# Fitting a minibinder to a PadR-like regulator

An isoleucine sat near the start of a target helix, offering its branched, oily side chain on a surface otherwise rich in threonines, tyrosines and arginines. It belonged to a PadR-like transcriptional regulator from Thermoprotei, the target for a helical minibinder of 79 residues.

The target sequence: MTIKAVKRLKRKITVENLWIYILKIIMDHGEIRGYDARKYLREEYGIKVPAITTYTVIYRMEREGLIKKIGNGDKYYKITEKGYEAFKQGINIIKESLSKLDPSHSIREKTSSPDQSMDETNHSPSTPLNNTS

The starting binder: SDEEAERLEEETLDGLATNPSSGMVALRALKRLARSGNPAAQVAFERMKKLVRPAAPWGEGPEDARIFAELFDIVDSNN

Here is the predicted structure of the unmutated complex.
Amino acid sequence: MTIKAVKRLKRKITVENLWIYILKIIMDHGEIRGYDARKYLREEYGIKVPAITTYTVIYRMEREGLIKKIGNGDKYYKITEKGYEAFKQGINIIKESLSKLDPSHSIREKTSSPDQSMDETNHSPSTPLNNTS
Amino acid sequence: SDEEAERLEEETLDGLATNPSSGMVALRALKRLARSGNPAAQVAFERMKKLVRPAAPWGEGPEDARIFAELFDIVDSNN
Repeated sequence: MTIKAVKRLKRKITVENLWIYILKIIMDHGEIRGYDARKYLREEYGIKVPAITTYTVIYRMEREGLIKKIGNGDKYYKITEKGYEAFKQGINIIKESLSKLDPSHSIREKTSSPDQSMDETNHSPSTPLNNTS
Repeated sequence: SDEEAERLEEETLDGLATNPSSGMVALRALKRLARSGNPAAQVAFERMKKLVRPAAPWGEGPEDARIFAELFDIVDSNN
């Protein structure tokens, strides 16, 4: 039972941005074959896409310098320094969005230091803690 | 021109990377440009074929099959 707007969001942050998941997979496994990337997307993230989509994303990632082929011939891909930097930047974009959308946090970002807890940290007077799930 | 072939290749890649069906228009346009004799488009179309050949798209569903058929002018495997 999926609300259309939520389904669109899920597609935007998964299928339409596979590169960040594939970078994470490569970091976790050290190196992968392009052929295996689709298997890992499905098994580790529940992301099902056509094989051609996976290969197309990998092709673009290599052309953009985020990954490189290693070893004899074109068997395996490894993340590059540029790929790791792109991953960090992508994660930061996601973190920023989460922070701004969190009804318990983003309104009070400059005052969210827990060391000054006069019960403000434990009992936020702002919006509800969770408005998504 | 080289610029037109590059644009069509990029539109094809963007479509295939997100939704193969949405990339089909650009792929067909790239194919037509290659068939008209444009050398850059011919090279780009061959890159698309190399991209899909190792993917084994036959086992995954109708989107893979449609793209594969467009690239190789058949409905069956042509390894």

Every structure and outcome here came from computation, so the effects on binding are plausible estimates rather than measurements. Each mutant was built from, and compared with, the best design so far, called the incumbent. All substitutions were in the binder.

## 1. E10F+D64T

E10F+D64T badly underperformed the starting design in silico. Binder E10 had formed a salt bridge with target R63, while binder D64 had hydrogen-bonded to the target backbone at A51 and I52. The mutant gave up both carboxylates and could not be placed reliably on the target. Either loss may have been responsible.

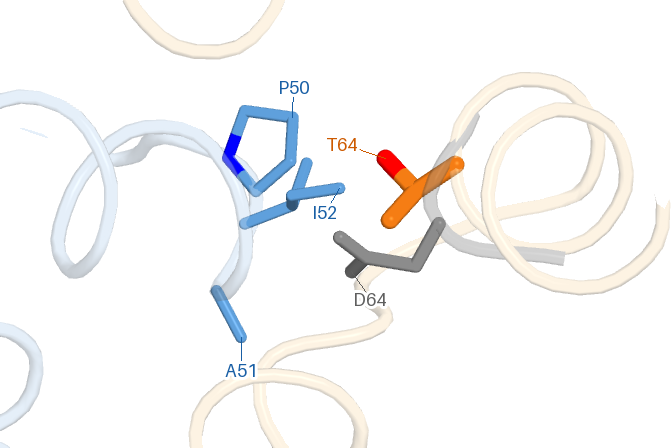
D64T overlaid on the earlier pose near target P50, A51 and I52, with the old side chain gray, the new one orange and target residues blue. In every panel, a dashed line is a polar contact in that particular model; only those that persist from model to model count as bonds in the text.

## 2. A17M+T18H

The calculation disfavored A17M+T18H. On the binder's first helix, A17 had rested against target T56, and T18 had touched target E16 and made a backbone hydrogen bond with target R11. The mutant's pose was uncertain, so crowding by the larger side chains was only a possible explanation.

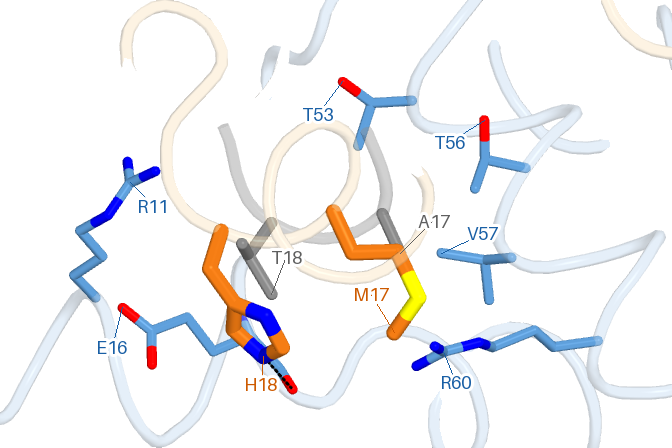
A17M+T18H with target R11, E16, T53, T56, V57 and R60.

## 3. R47H+D64L

With R47H+D64L, the modelled interface deteriorated sharply. Binder R47, on helix 3, had only grazed target Y59, which made position 64 the likelier culprit. Leucine resembles aspartate in shape, but its side chain cannot accept hydrogen bonds. No dependable pose emerged.

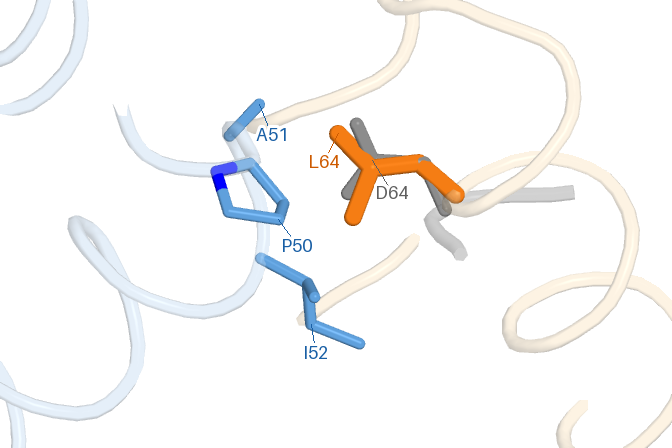
D64L overlaid on the earlier pose beside target P50, A51 and I52.

## 4. E60Y+D64W

E60Y+D64W underperformed in silico. E60, in a binder loop, had formed a salt bridge with target R38. Aromatic rings replaced both this acid and the backbone-binding D64, plausibly removing polar anchors while adding bulk, and the binder's placement became uncertain.

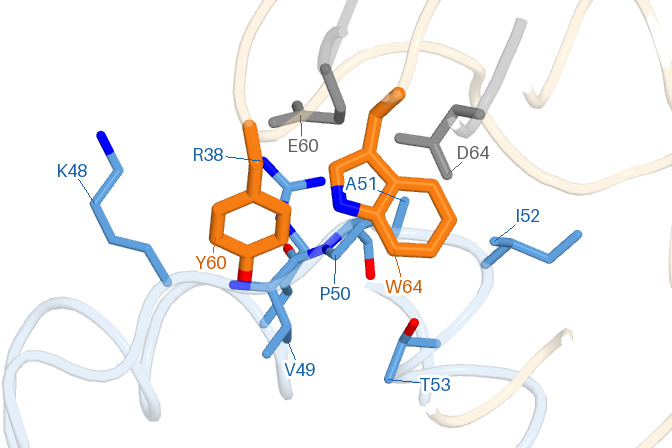
E60Y+D64W overlaid on the earlier pose, with target R38 and the stretch from K48 to T53.

## 5. R47L+D64M

R47L+D64M was strongly disfavored by the calculation. As in mutant 3, a marginal contact with target Y59 was altered along with the aspartate facing target A51 and I52, and no clear pose resulted. Methionine's flexibility apparently could not stand in for a carboxylate. The starting design remained the incumbent.

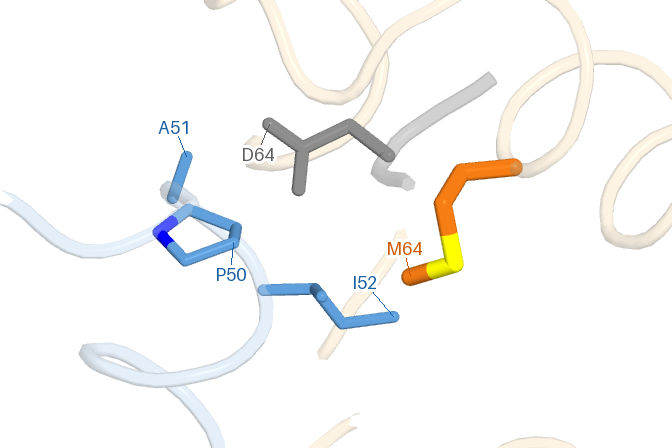
D64M overlaid on the earlier pose next to target P50, A51 and I52.

## 6. T18L+L71I

With T18L+L71I, the modelled interface improved greatly. Binder L18 still leaned on target E16, although the backbone hydrogen bond to target R11 was absent in this model. On helix 4, L71 had made no consistent contact, whereas I71 reached target I52. Moving the side chain's branch point may have given a snugger hydrophobic fit.

Other contacts shifted too. Binder E9 and E10 gained salt bridges to target R63 and R60, respectively, while binder L16 lost its backbone hydrogen bond to target T53. Neither substitution could be credited alone, and both were carried forward.

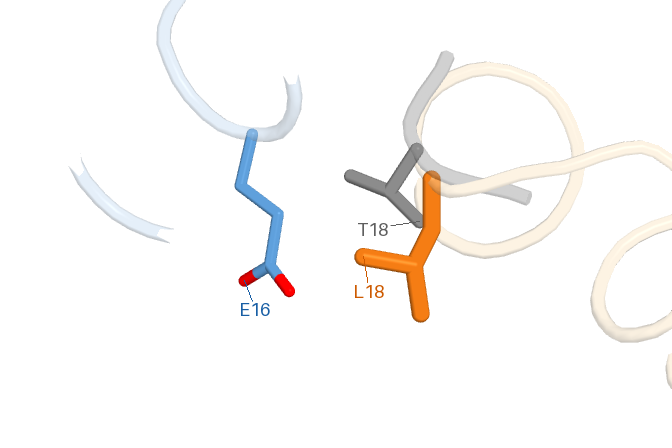
T18L beside target E16.

## 7. L16F+P54D

L16F+P54D outperformed the new incumbent in silico. Binder L16 had lain against target T56. The larger F16 spanned target T56 and I52 and recovered the backbone hydrogen bond to T53. On helix 3, D54 settled against target Y55, which the proline had only brushed.

Binder P20 also reached target I52, and binder W58 gained a backbone hydrogen bond to target R38, though the binder's E9 salt bridge disappeared. Fuller burial of the target isoleucine was a plausible source of the gain, but removing a proline from a helix could also have helped. Both substitutions were kept.

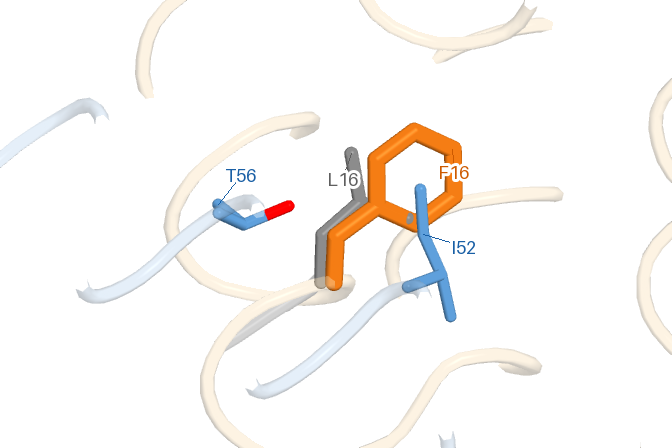
L16F with target I52 and T56.

## 8. W58I+D64Y

The calculation disfavored W58I+D64Y. Binder W58 had spread across target G34, Y35, T54, Y55 and I58, while the smaller isoleucine held no lasting contact. Binder Y64 touched target P50 but lacked the aspartate's hydrogen bond to the A51 backbone and the salt bridge it had by then formed with target R38. Lost packing and lost polar contacts could both have contributed.

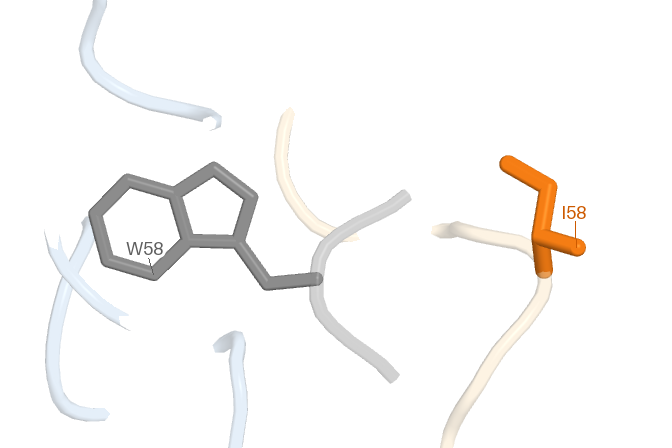
W58I with the old binder overlaid on the new pose and no target residue near enough to draw.

## 9. F16H+W58M

F16H+W58M underperformed by a wide margin in silico. Binder H16 retained the phenylalanine's contacts, but put a more polar ring against target I52, which also lost touch with binder P20. Binder M58 still reached target Y35, Y55 and R38, but no longer G34, T54 or I58. A slender chain probably filled this space less well than tryptophan's broad double ring.

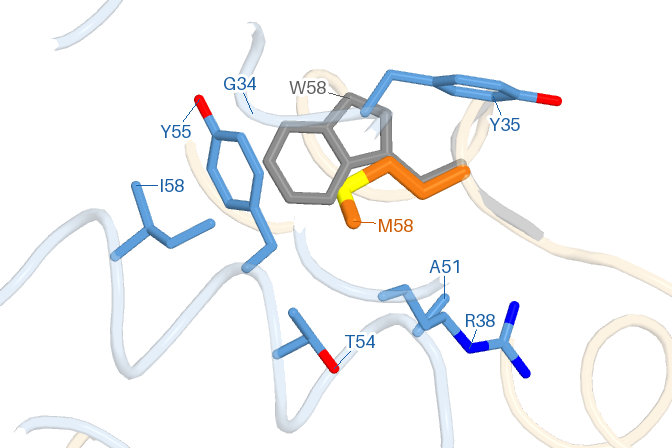
W58M among target G34, Y35, R38, A51, T54, Y55 and I58.

## 10. E10A+D54T

E10A+D54T came out about level with the incumbent in silico and was not kept. Alanine erased binder E10's salt bridges to target R60 and R63, but neighboring E9 picked up target R63 and Y59, perhaps compensating. Binder T54 met target Y55 as the aspartate had, suggesting that this contact did not require a charge.

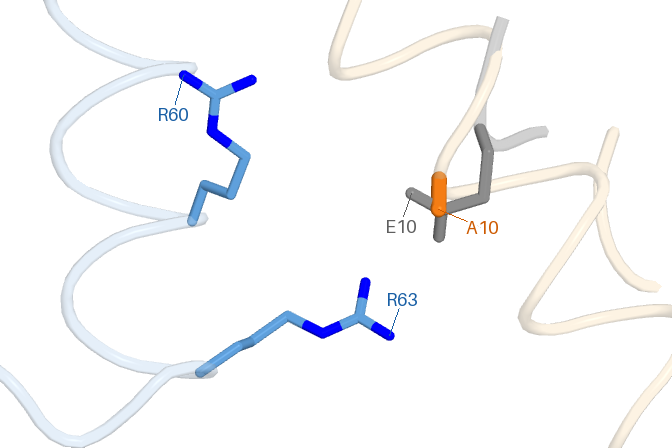
E10A with target R60 and R63.

## 11. A17Q+D64I

The modelled interface deteriorated severely with A17Q+D64I. Where binder A17 had made only glancing contacts, glutamine lay against target T56 and V57 and hydrogen-bonded to R60. Binder I64, however, lost the aspartate's links to target R38 and A51, and nearby binder residues I67 and F68 lost packing too. Loosening helix 4 seemed to outweigh anything gained on helix 1.

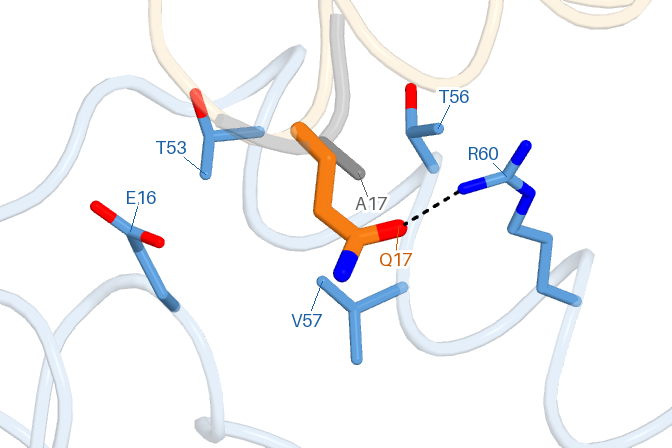
A17Q near target E16, T53, T56, V57 and R60.

## 12. L51S+A55V

L51S+A55V was disfavored by the calculation. On helix 3, binder L51 had bridged target Y55 and Y59, but the short, polar serine reached only Y55. Binder V55 added target A51 and I52 to the alanine's contact with Y55. The cost may have come from uncovering a tyrosine or from squeezing valine into a tight space.

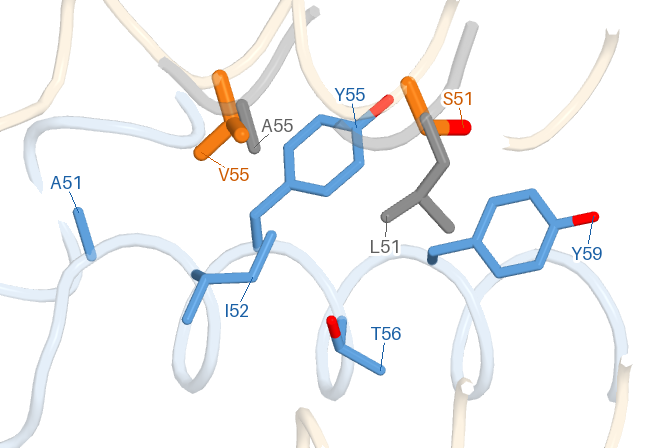
L51S+A55V with target A51, I52, Y55, T56 and Y59.

## 13. L13V+P57K

L13V+P57K was favored by the calculation. On helix 1, V13 preserved the leucine's contacts with target T56 and Y59 and added R60. Binder K57, like the proline before it, only skimmed target Y35. Elsewhere, binder A55 gained target I52, and binder E10 lost its salt bridge to target R60.

The compact valine may have allowed a closer approach, or replacing proline may have relaxed helix 3. The contacts did not settle the question, and both substitutions passed into the new incumbent.

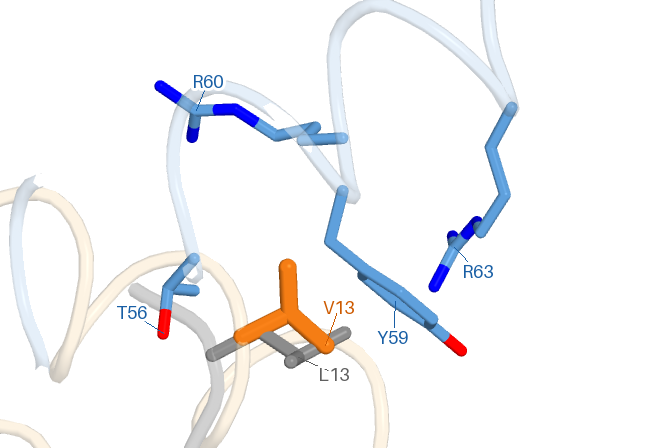
L13V alongside target T56, Y59, R60 and R63.

## 14. D14Y+F16I

In silico, D14Y+F16I underperformed heavily. Binder Y14 touched and hydrogen-bonded to target R60, but a neutral tyrosine could not reproduce the aspartate's salt bridge. Binder I16 kept target I52 while losing T56 and T53, and binder V13 and P20 also shed contacts. Both charge pairing and ring packing were likely missed.

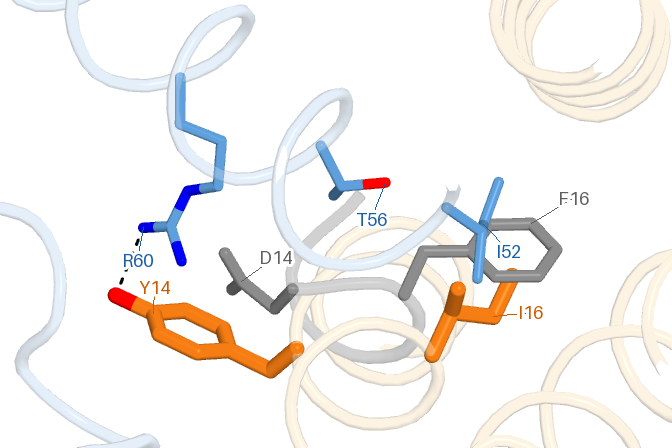
D14Y+F16I with target I52, T56 and R60.

## 15. L18K+L51F

The calculation was essentially indifferent to L18K+L51F, so the incumbent stayed. Binder K18 matched the leucine, touching target E16 and keeping the backbone hydrogen bond to target R11, which had reappeared in the incumbent. Binder F51 still covered target Y55 and Y59 and added T56. Any benefit may have been offset as binder A55 lost target I52 and binder E60 lost its hydrogen bond to target Y35.

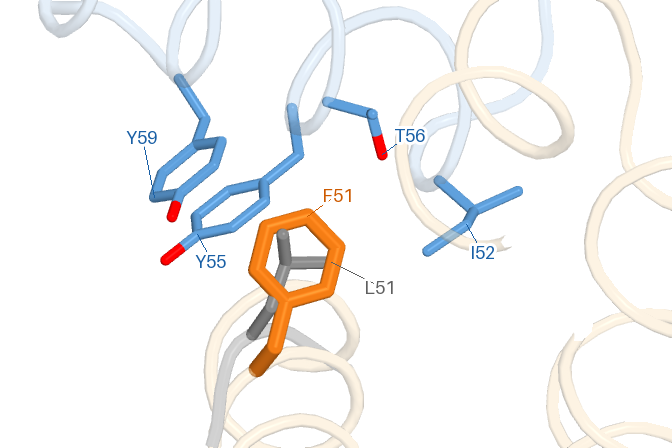
L51F near target I52, Y55, T56 and Y59.

## 16. M48Y+W58I

M48Y+W58I made the modelled interface deteriorate steeply. Binder M48 had hardly reached target Y59, and tyrosine there found a hydrogen bond to target T56. Isoleucine at binder position 58 touched target Y35, A51 and Y55 but left G34, T54 and I58 uncovered. Methionine had lost the same contacts in mutant 9, which pointed to the missing tryptophan as the probable cause.

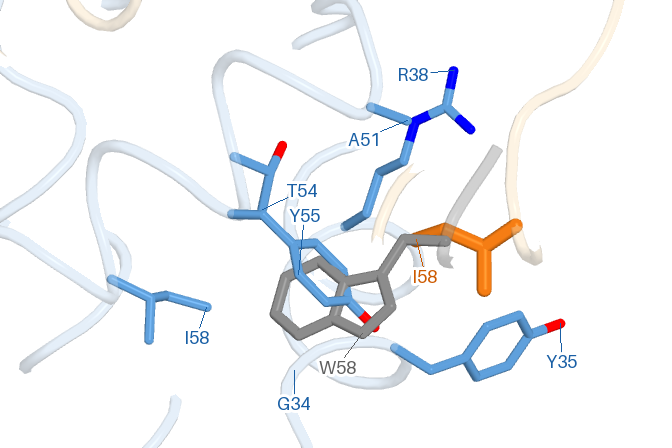
W58I among target G34, Y35, R38, A51, T54, Y55 and I58.

## 17. F16K+E60D

The calculation strongly disfavored F16K+E60D. Binder K16 abandoned target I52, T53 and T56 for target E16, as might be expected of a charged side chain avoiding burial. In the binder loop, the shorter D60 lost the hydrogen bond to target Y35 and merely grazed R38. Either substitution could have hurt.

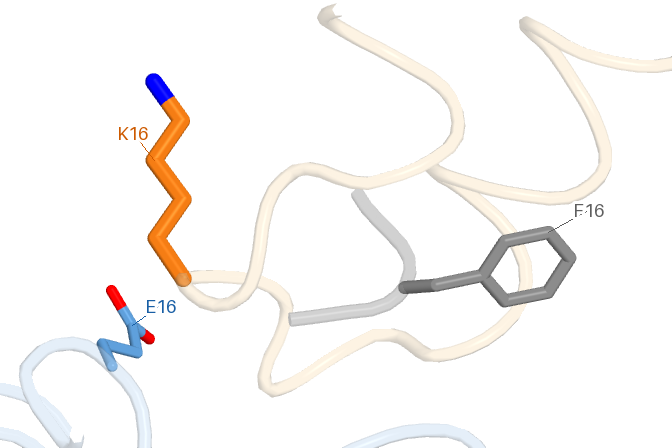
F16K beside target E16, with the old binder overlaid on the new pose.

## What the predictions favored

The best design was mutant 13, which carried L13V+L16F+T18L+P54D+P57K+L71I. It far outperformed the starting binder in silico, and its interface was confidently predicted.

The final sequence: SDEEAERLEEETVDGFALNPSSGMVALRALKRLARSGNPAAQVAFERMKKLVRDAAKWGEGPEDARIFAEIFDIVDSNN

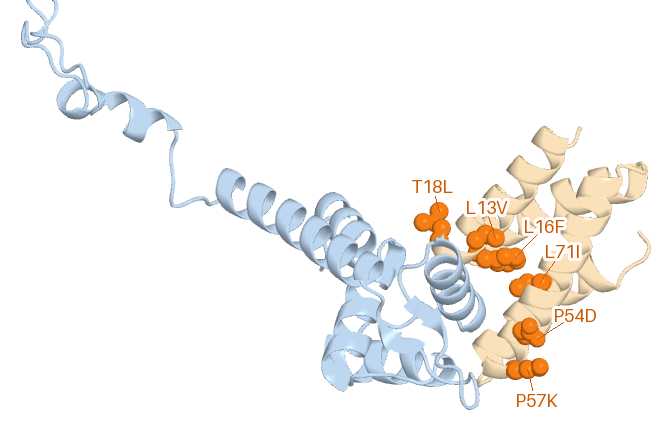
The final complex, with the target pale blue, the binder pale orange and side chains that differ from the start as orange spheres.

Because substitutions came in pairs, preferences at single positions remained inferences. The predictions favored a nonpolar collar around target I52, supplied by binder F16, P20, A55, F68 and I71, with a hydrophobic aromatic ring at position 16. They also favored a broad tryptophan at binder position 58, against target Y35 and Y55, and an aspartate at 64, paired with target R38 and the A51 backbone. Every mutant that replaced F16, W58 or D64 was disfavored.

Around these anchors, the preferred design covered target Y59 with hydrophobic side chains at binder positions 13 and 51, and met target R60 and R63 with acids on helix 1. Binder positions 10, 18 and 54 tolerated some variation, and 51 accepted phenylalanine. The predictions argued against shrinking the aromatic anchors, putting polar side chains at 16 or 51, or trading the aspartate at 64 for a neutral residue, even when the same mutant gained contacts elsewhere.